A histidine sits on a strand of our target, a glutathione peroxidase from Agaricomycetes, with its backbone open to hydrogen bonding. That is where our nanobody starts. Nothing here is measured: every structure and outcome is a computed prediction.

Here is the target: MGTNSSRAKGVPEGVSVQEYIDSLVNEHTITVFSKSYCPYCRSAKSLLQKEYADQDIEIVELDQLEDGSTIQDALEDKTGQRTVPNIFVKKQHIGGNDDTQAAHRAGKLKELLAV

And here is the starting binder: QVQLVESGGGLVQPGGSLRLSCAASGSIGILFNVGWYRQAPGKQRELVAHINFFGTTAYADSVKGRFTISRDNAKNTVYLQMNSLKPEDTAVYYCNEGLGAGGGNPFKAKYTYDSWGQGTQVTVSS

The two are predicted to dock like this:
């Protein structure tokens, strides 16, 4: 019985990692690429879930996926940012926790969501 | 997909200045992460300047100190001020908006846009 600690794949068979990322970002209002143990990820998720609870928020915990590092490498290829959290709102790359907190404080997230 | 319209190109002598504009056509909202690109004949398109949603800017080494990217959110427009122009700056200039480099390094991003506008020709010749 294979009960070891293997993890599920995030990227479906027959789909490129870039197509996977694009589909999540296009299908959801807010997409957060995260690691469950990361304090900055928890901080960003807390803000988004508290202040934007009415929005479609998709969270991908990369540390819980077999191909998490491959997804993370593809995020760097797409955005120039490898670090988590890696956050998109309305198909636009926002950045990490500091960027998201600053965008929230400046009203930029509300402005983006209003369009 | 939103079409962006470039304008402001022209013929200028070396040392001259031009200001390019990048404006949305159609019913989009505020421009977000915007890059200015250029393509000389027979060369690949290259990023020369980038401004993200927060106003953070980045420049190619070849244009640092000469080009300034800025945004005017009230006019929904991004500008490229090009000073001290050189013959090697001759190219068609394009702007584009995409999923790229909000908080990341735009020169490390390898994203591909689906479409490009017509661009605006900049010609620097004596």

Numbering runs sequentially along each chain, without an antibody scheme, and residues are the binder's unless marked as the target's. At the outset, Asn33 in CDR1 and Gly102 in CDR3 both hydrogen-bond to that histidine, target His93.

## Round 1: Gly102Leu/Tyr111Gln

Against the running best, the Gly102Leu/Tyr111Gln variant loses on predicted affinity. Leu102 only grazes target His93, where glycine made a backbone hydrogen bond, and Gln111, also in CDR3, drops tyrosine's faint contacts. The binder shifts, and Asn33 loses its bond too. Either edit could be responsible.

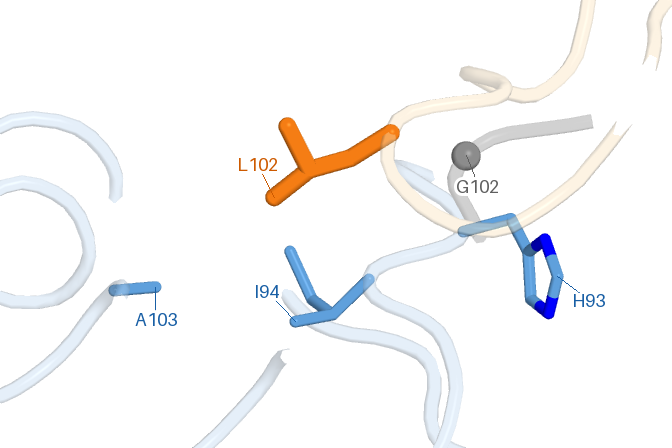
Gly102Leu near target His93, Ile94 and Ala103, with the old side chain gray, the new one orange and target residues blue. Only one of the repeated predictions is pictured each time, with dashes for its possible hydrogen bonds; a bond that most other predictions lack is treated as absent in the text.

## Round 2: Gly102Glu/Gly104Pro

With Gly102Glu/Gly104Pro, the binder is predicted to bind far less avidly. Gly102 bonded to target His93 and Gly104 skimmed the target's 79–81 stretch, but now no reliable pose emerges. Proline may restrict CDR3, or glutamate may repel nearby acidic residues.

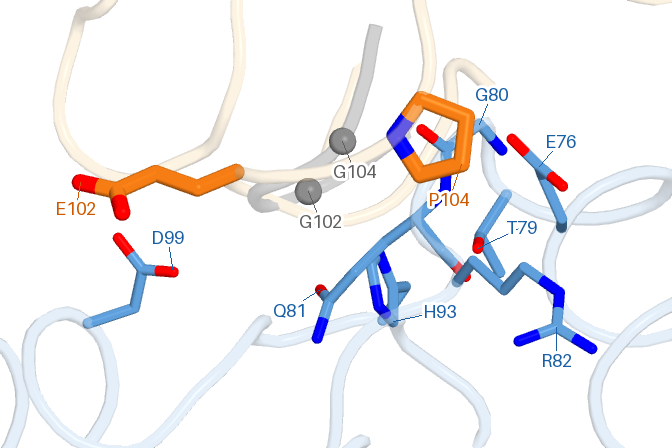
Gly102Glu/Gly104Pro laid onto the earlier pose, near target Gln81, His93 and Asp99.

## Round 3: Gly103Met

Should the binder carry Gly103Met, its computed affinity falls. The glycine paired backbone to backbone with target Ile94, whereas methionine merely brushes target Gln81 and Asp99. Despite a new salt bridge from binder Lys108 to target Glu76, Phe32 and Phe54 lose packing. A side chain here probably obstructs the close backbone approach.

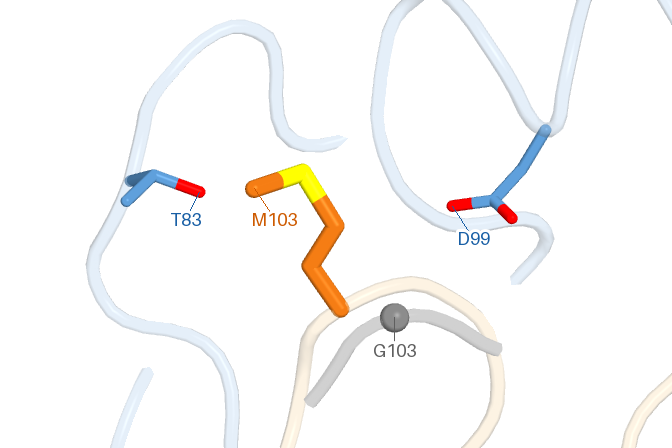
Gly103Met near target Thr83 and Asp99, with the old binder laid onto the new pose.

## Round 4: Gly98Arg/Leu99Phe

Modelling places Gly98Arg/Leu99Phe far below the running best. In CDR3, Gly98 lay lightly against target Gln92, and Leu99 nestled among target Val25, Lys78 and Lys91. The variant has no dependable pose, perhaps because the two larger residues crowd this spot.

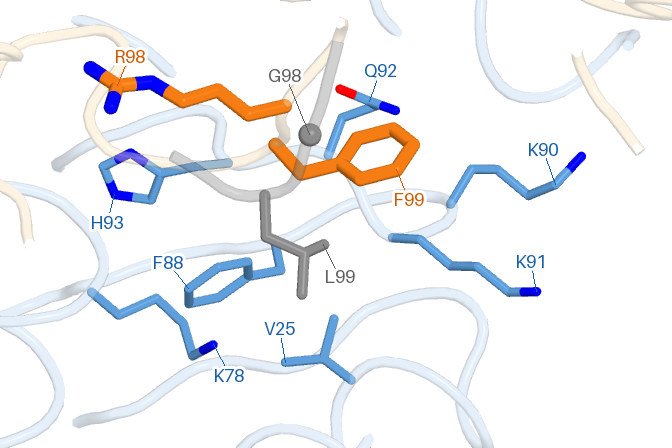
Gly98Arg/Leu99Phe laid onto the earlier pose, near target Val25, Lys78, Lys91 and Gln92.

## Round 5: Gly98Tyr

Gly98Tyr is expected to weaken binding sharply. Glycine's slight contact with target Gln92 gives way to a complex that cannot be placed with confidence. This edit stands alone, suggesting that position 98 needs glycine's smallness or flexibility.

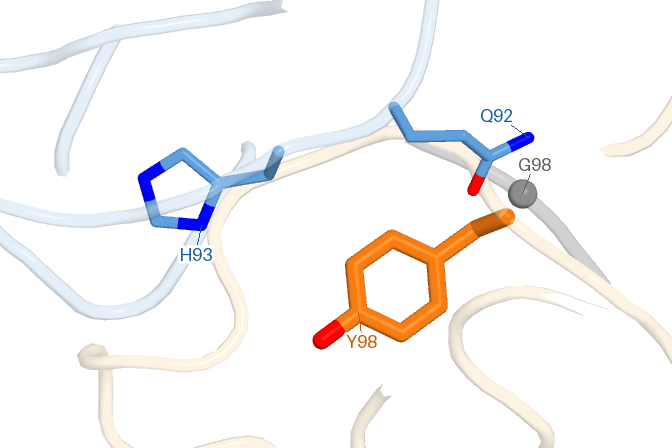
Gly98Tyr laid onto the earlier pose, beside target Gln92 and His93.

## Round 6: Asn33Leu/Gly102Glu

The Asn33Leu/Gly102Glu variant engages the target far less strongly in the prediction than the running best does. Both original residues bonded to target His93, and no credible pose survives. Leucine's side chain cannot hydrogen-bond, but glutamate also featured in round 2, so the cause stays open.

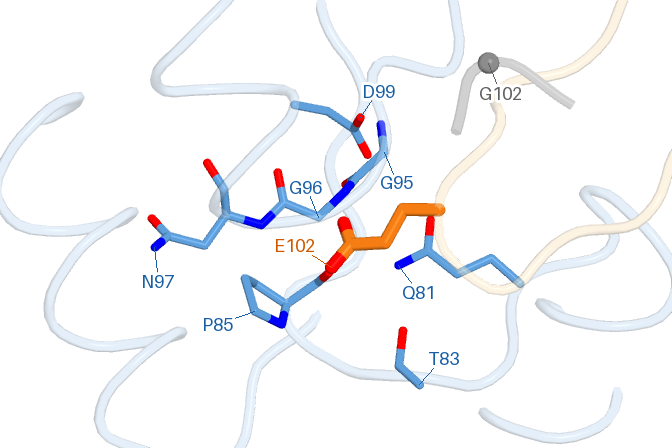
Gly102Glu laid onto the earlier pose, near target Gln81, Thr83 and Asp99.

## Round 7: Asn33Gln/Ala101Ser

Against the running best, Asn33Gln/Ala101Ser loses on modelled affinity. The longer amide moves its hydrogen bond from the backbone of target His93 to that of Ile94, while Ser101 in CDR3 gives up alanine's light contacts. Phe32 trades target Gln92 for Lys108, and Phe54 leaves target Ala103. We cannot separate the two edits.

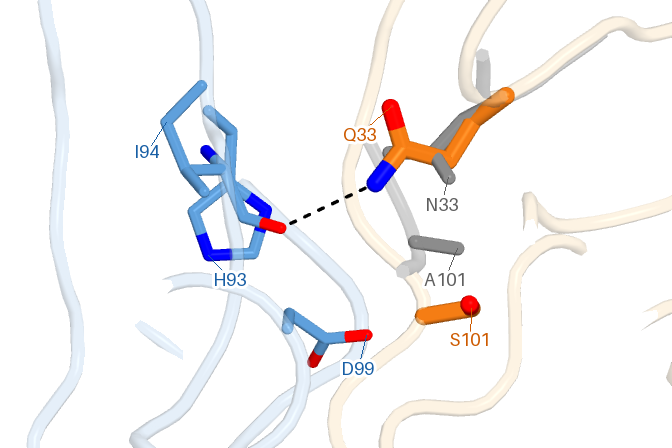
Asn33Gln/Ala101Ser near target His93, Ile94 and Asp99, with the old binder laid onto the new pose.

## Round 8: Gly104Glu

With Gly104Glu, the binder may well bind less avidly, by the prediction. Where glycine only skimmed the surface, glutamate rests against target Gln81 and hydrogen-bonds to target Thr83. But the pose moves and Phe32 leaves target Leu112, so the local gain apparently costs fit elsewhere.

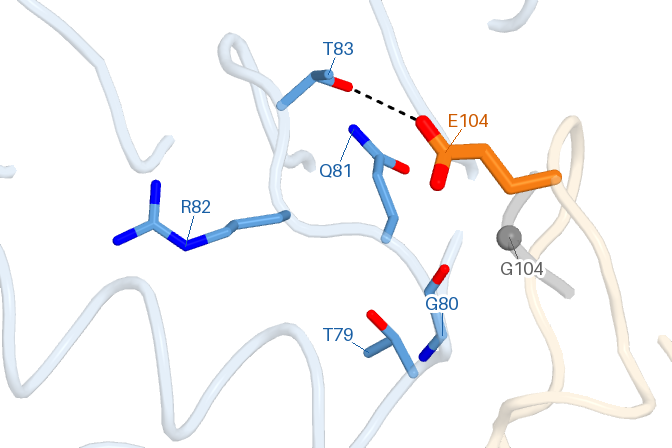
Gly104Glu beside target Gly80, Gln81 and Thr83.

## Round 9: Asn33His

Should the binder carry Asn33His, its predicted affinity rises, and this becomes the running best. The hydrogen bond moves from the backbone of target His93 to that of Ile94. The binder resettles: Phe32 and Phe54 shed earlier contacts, while Ile30 in CDR1 gains backbone bonds to target Lys108 and Glu111. Glutamine reached Ile94 too, so the advantage plausibly lies in how the rigid ring seats CDR1.

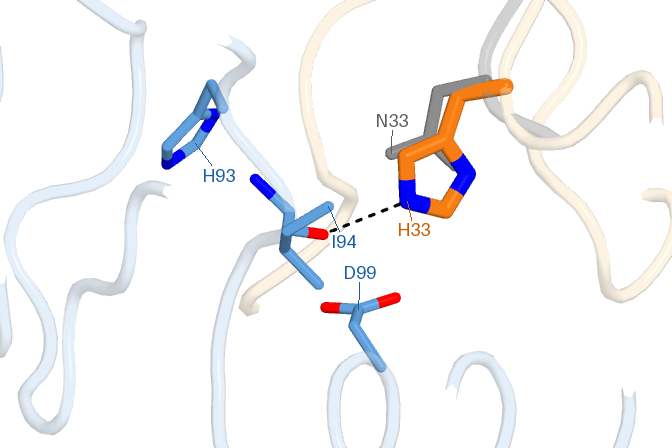
Asn33His near target His93, Ile94 and Asp99, with the old binder laid onto the new pose.

## Round 10: His33Phe/Leu99Gln

Modelling puts His33Phe/Leu99Gln well below the running best. His33 bonded to target Ile94 and Leu99 leaned on target Thr79 and His93; the variant finds no trustworthy pose. Phenylalanine lacks histidine's bonding nitrogens, and glutamine makes a greasy contact polar. Either could matter.

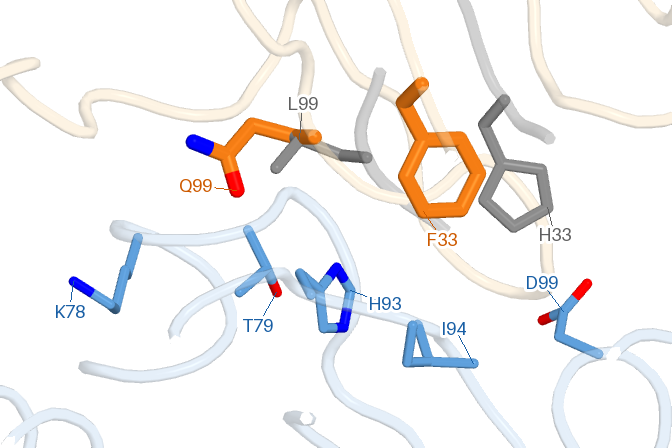
His33Phe/Leu99Gln near target Thr79, His93 and Ile94.

## Round 11: Gly102Thr

Gly102Thr is expected to weaken binding. In the current pose, glycine's backbone bonds to target Thr83 and Asp99. Threonine keeps the Asp99 bond and adds another, but the binder shifts, breaking the bonds from His33 to target Ile94 and Ile30 to target Glu111. Branching close to the backbone may suit this loop poorly.

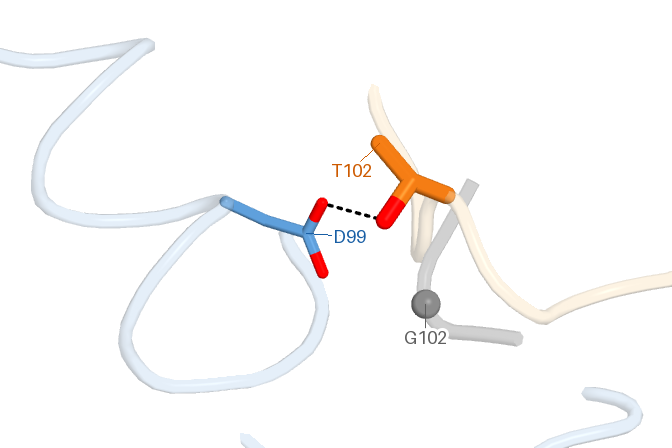
Gly102Thr beside target Asp99, with the old binder laid onto the new pose.

## Round 12: Gly102Arg

The Gly102Arg variant engages the target more strongly in the prediction, and we carry it forward. Arginine gives up glycine's bond to target Thr83, keeps the one to Asp99, and forms a salt bridge with target Asp98. Tyr111 also gains packing and a hydrogen bond at target His93. A long, positive side chain seems to suit this acidic patch.

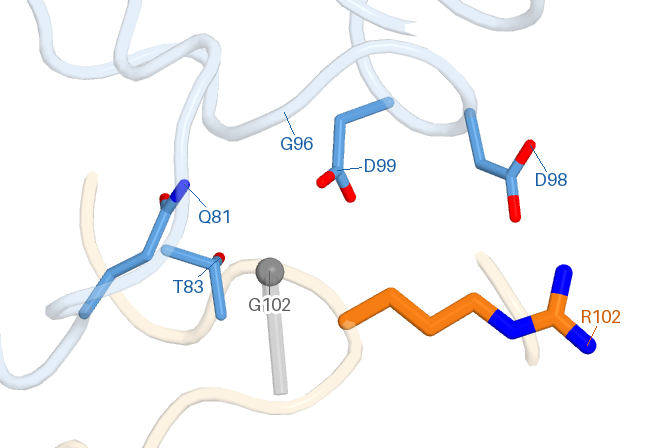
Gly102Arg near target Thr83, Asp98 and Asp99.

## Round 13: Ala101Gly/Arg102Gly

Against the running best, Ala101Gly/Arg102Gly wins on predicted affinity and takes its place. The salt bridge goes, as does Tyr111's bond to target His93, but Gly102 still bonds to target Asp99 and Phe32 gains target Ile94. Gly101 makes the same faint contacts as alanine, so its own contacts explain little.

Notice that only Ala101Gly separates this design from that of round 9, which it also outranks. That edit therefore helps, perhaps through flexibility. Whether removing arginine helps is unresolved.

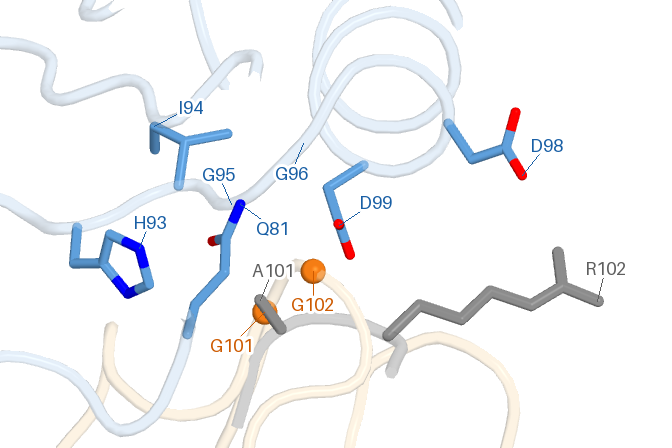
Ala101Gly/Arg102Gly near target His93, Ile94, Asp98 and Asp99.

## Round 14: Gly29Arg/Asp114Phe

With Gly29Arg/Asp114Phe, the binder is modelled to bind far less avidly. Gly29 in CDR1 grazed target Glu111, and Asp114 in CDR3 grazed target Lys91. Neither replacement holds a contact, while His33 loses target Ile94 and Leu99 loses target Thr79. The edits may disturb the loops that present those residues.

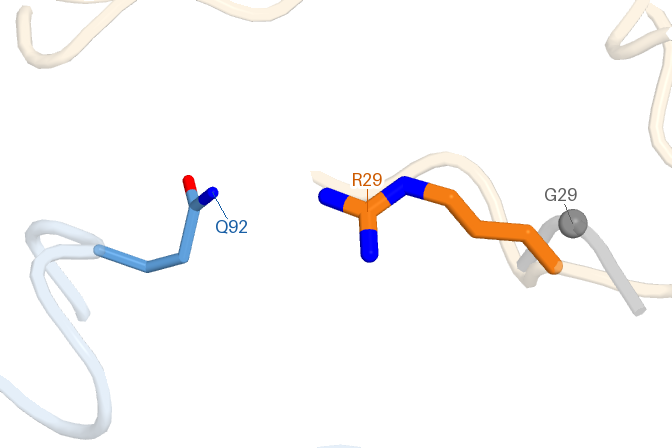
Gly29Arg near target Gln92, with the old binder laid onto the new pose.

## Round 15: Phe32Leu/Gly101Ala

Should the binder carry Phe32Leu/Gly101Ala, its computed affinity falls steeply. Phenylalanine spanned target Ile94, Asp99, Ala103 and Lys108, but leucine reaches only Lys108. Ala101 retains just a brush with target His93, Ile30 loses packing, and His33 loses its bond to target Asp99. Leucine probably underfills the space, though restoring alanine may also cost.

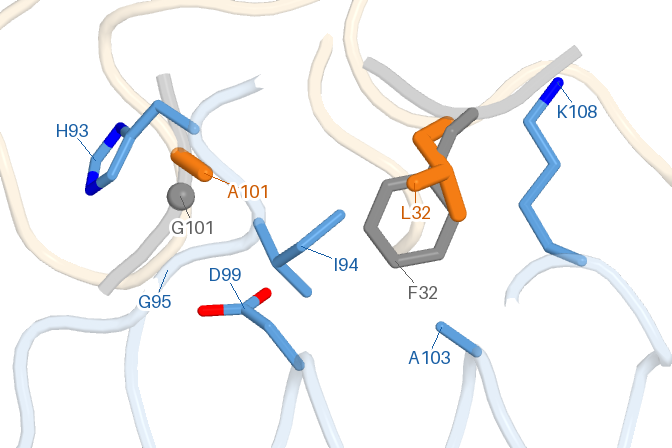
Phe32Leu/Gly101Ala near target Ile94, Asp99, Ala103 and Lys108.

## Round 16: Phe32Ser/Gly102Lys

Modelling places Phe32Ser/Gly102Lys far below the running best. With Phe32's broad packing and Gly102's bond to target Asp99 both in play, the variant yields no convincing pose. Position 102 has accepted a positive charge before, making the lost ring the likelier cause, though neither edit is isolated.

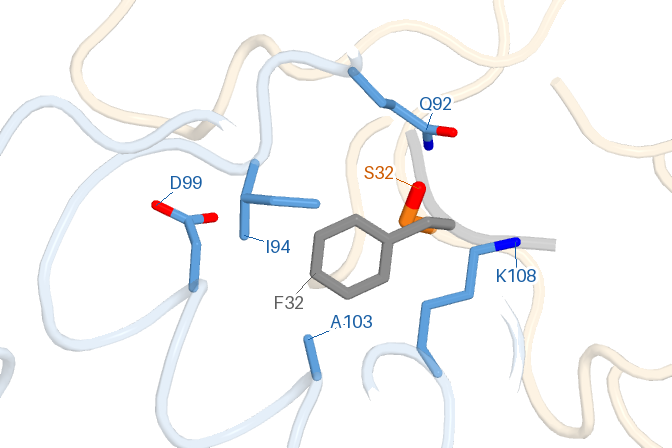
Phe32Ser laid onto the earlier pose, near target Ile94, Ala103 and Lys108.

## What this target wants

The best design overall comes from round 13 and carries Asn33His/Ala101Gly. It is predicted to bind far better than the start, with a confidently modelled interface.

Here is its sequence: QVQLVESGGGLVQPGGSLRLSCAASGSIGILFHVGWYRQAPGKQRELVAHINFFGTTAYADSVKGRFTISRDNAKNTVYLQMNSLKPEDTAVYYCNEGLGGGGGNPFKAKYTYDSWGQGTQVTVSS

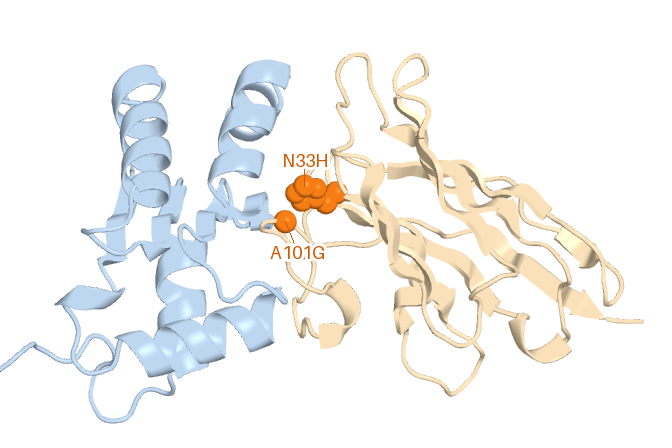
The final complex, target pale blue and binder pale orange, with side chains that differ from the start as orange spheres.

The predictions favor a CDR1 with Ile30 against target Gly107 and Lys108, a large aromatic at 32 between target Ile94 and Ala103, and histidine at 33 bonding to target Ile94 and Asp99. From CDR2, Phe53 and Phe54 cover the target helix around Ala102.

In CDR3, they favor Glu97 paired with target Lys108, Leu99 and Ala109 against target Thr79, and backbone bonds from Asn105, Lys110 and Tyr111 to the target's 77–80 stretch. Glycine is preferred at 98, 101, 103 and 104, while 102 accepts glycine or an arginine reaching target Asp98.

They argue against bulk at 98, 103 and 104 and against threonine at 102. From paired edits alone, they also caution against shrinking Phe32, replacing Leu99, a nonpolar residue at 33 or an acid at 102. Above all, they favor preserving the fit of both CDR1 and CDR3 over adding a contact that unseats them.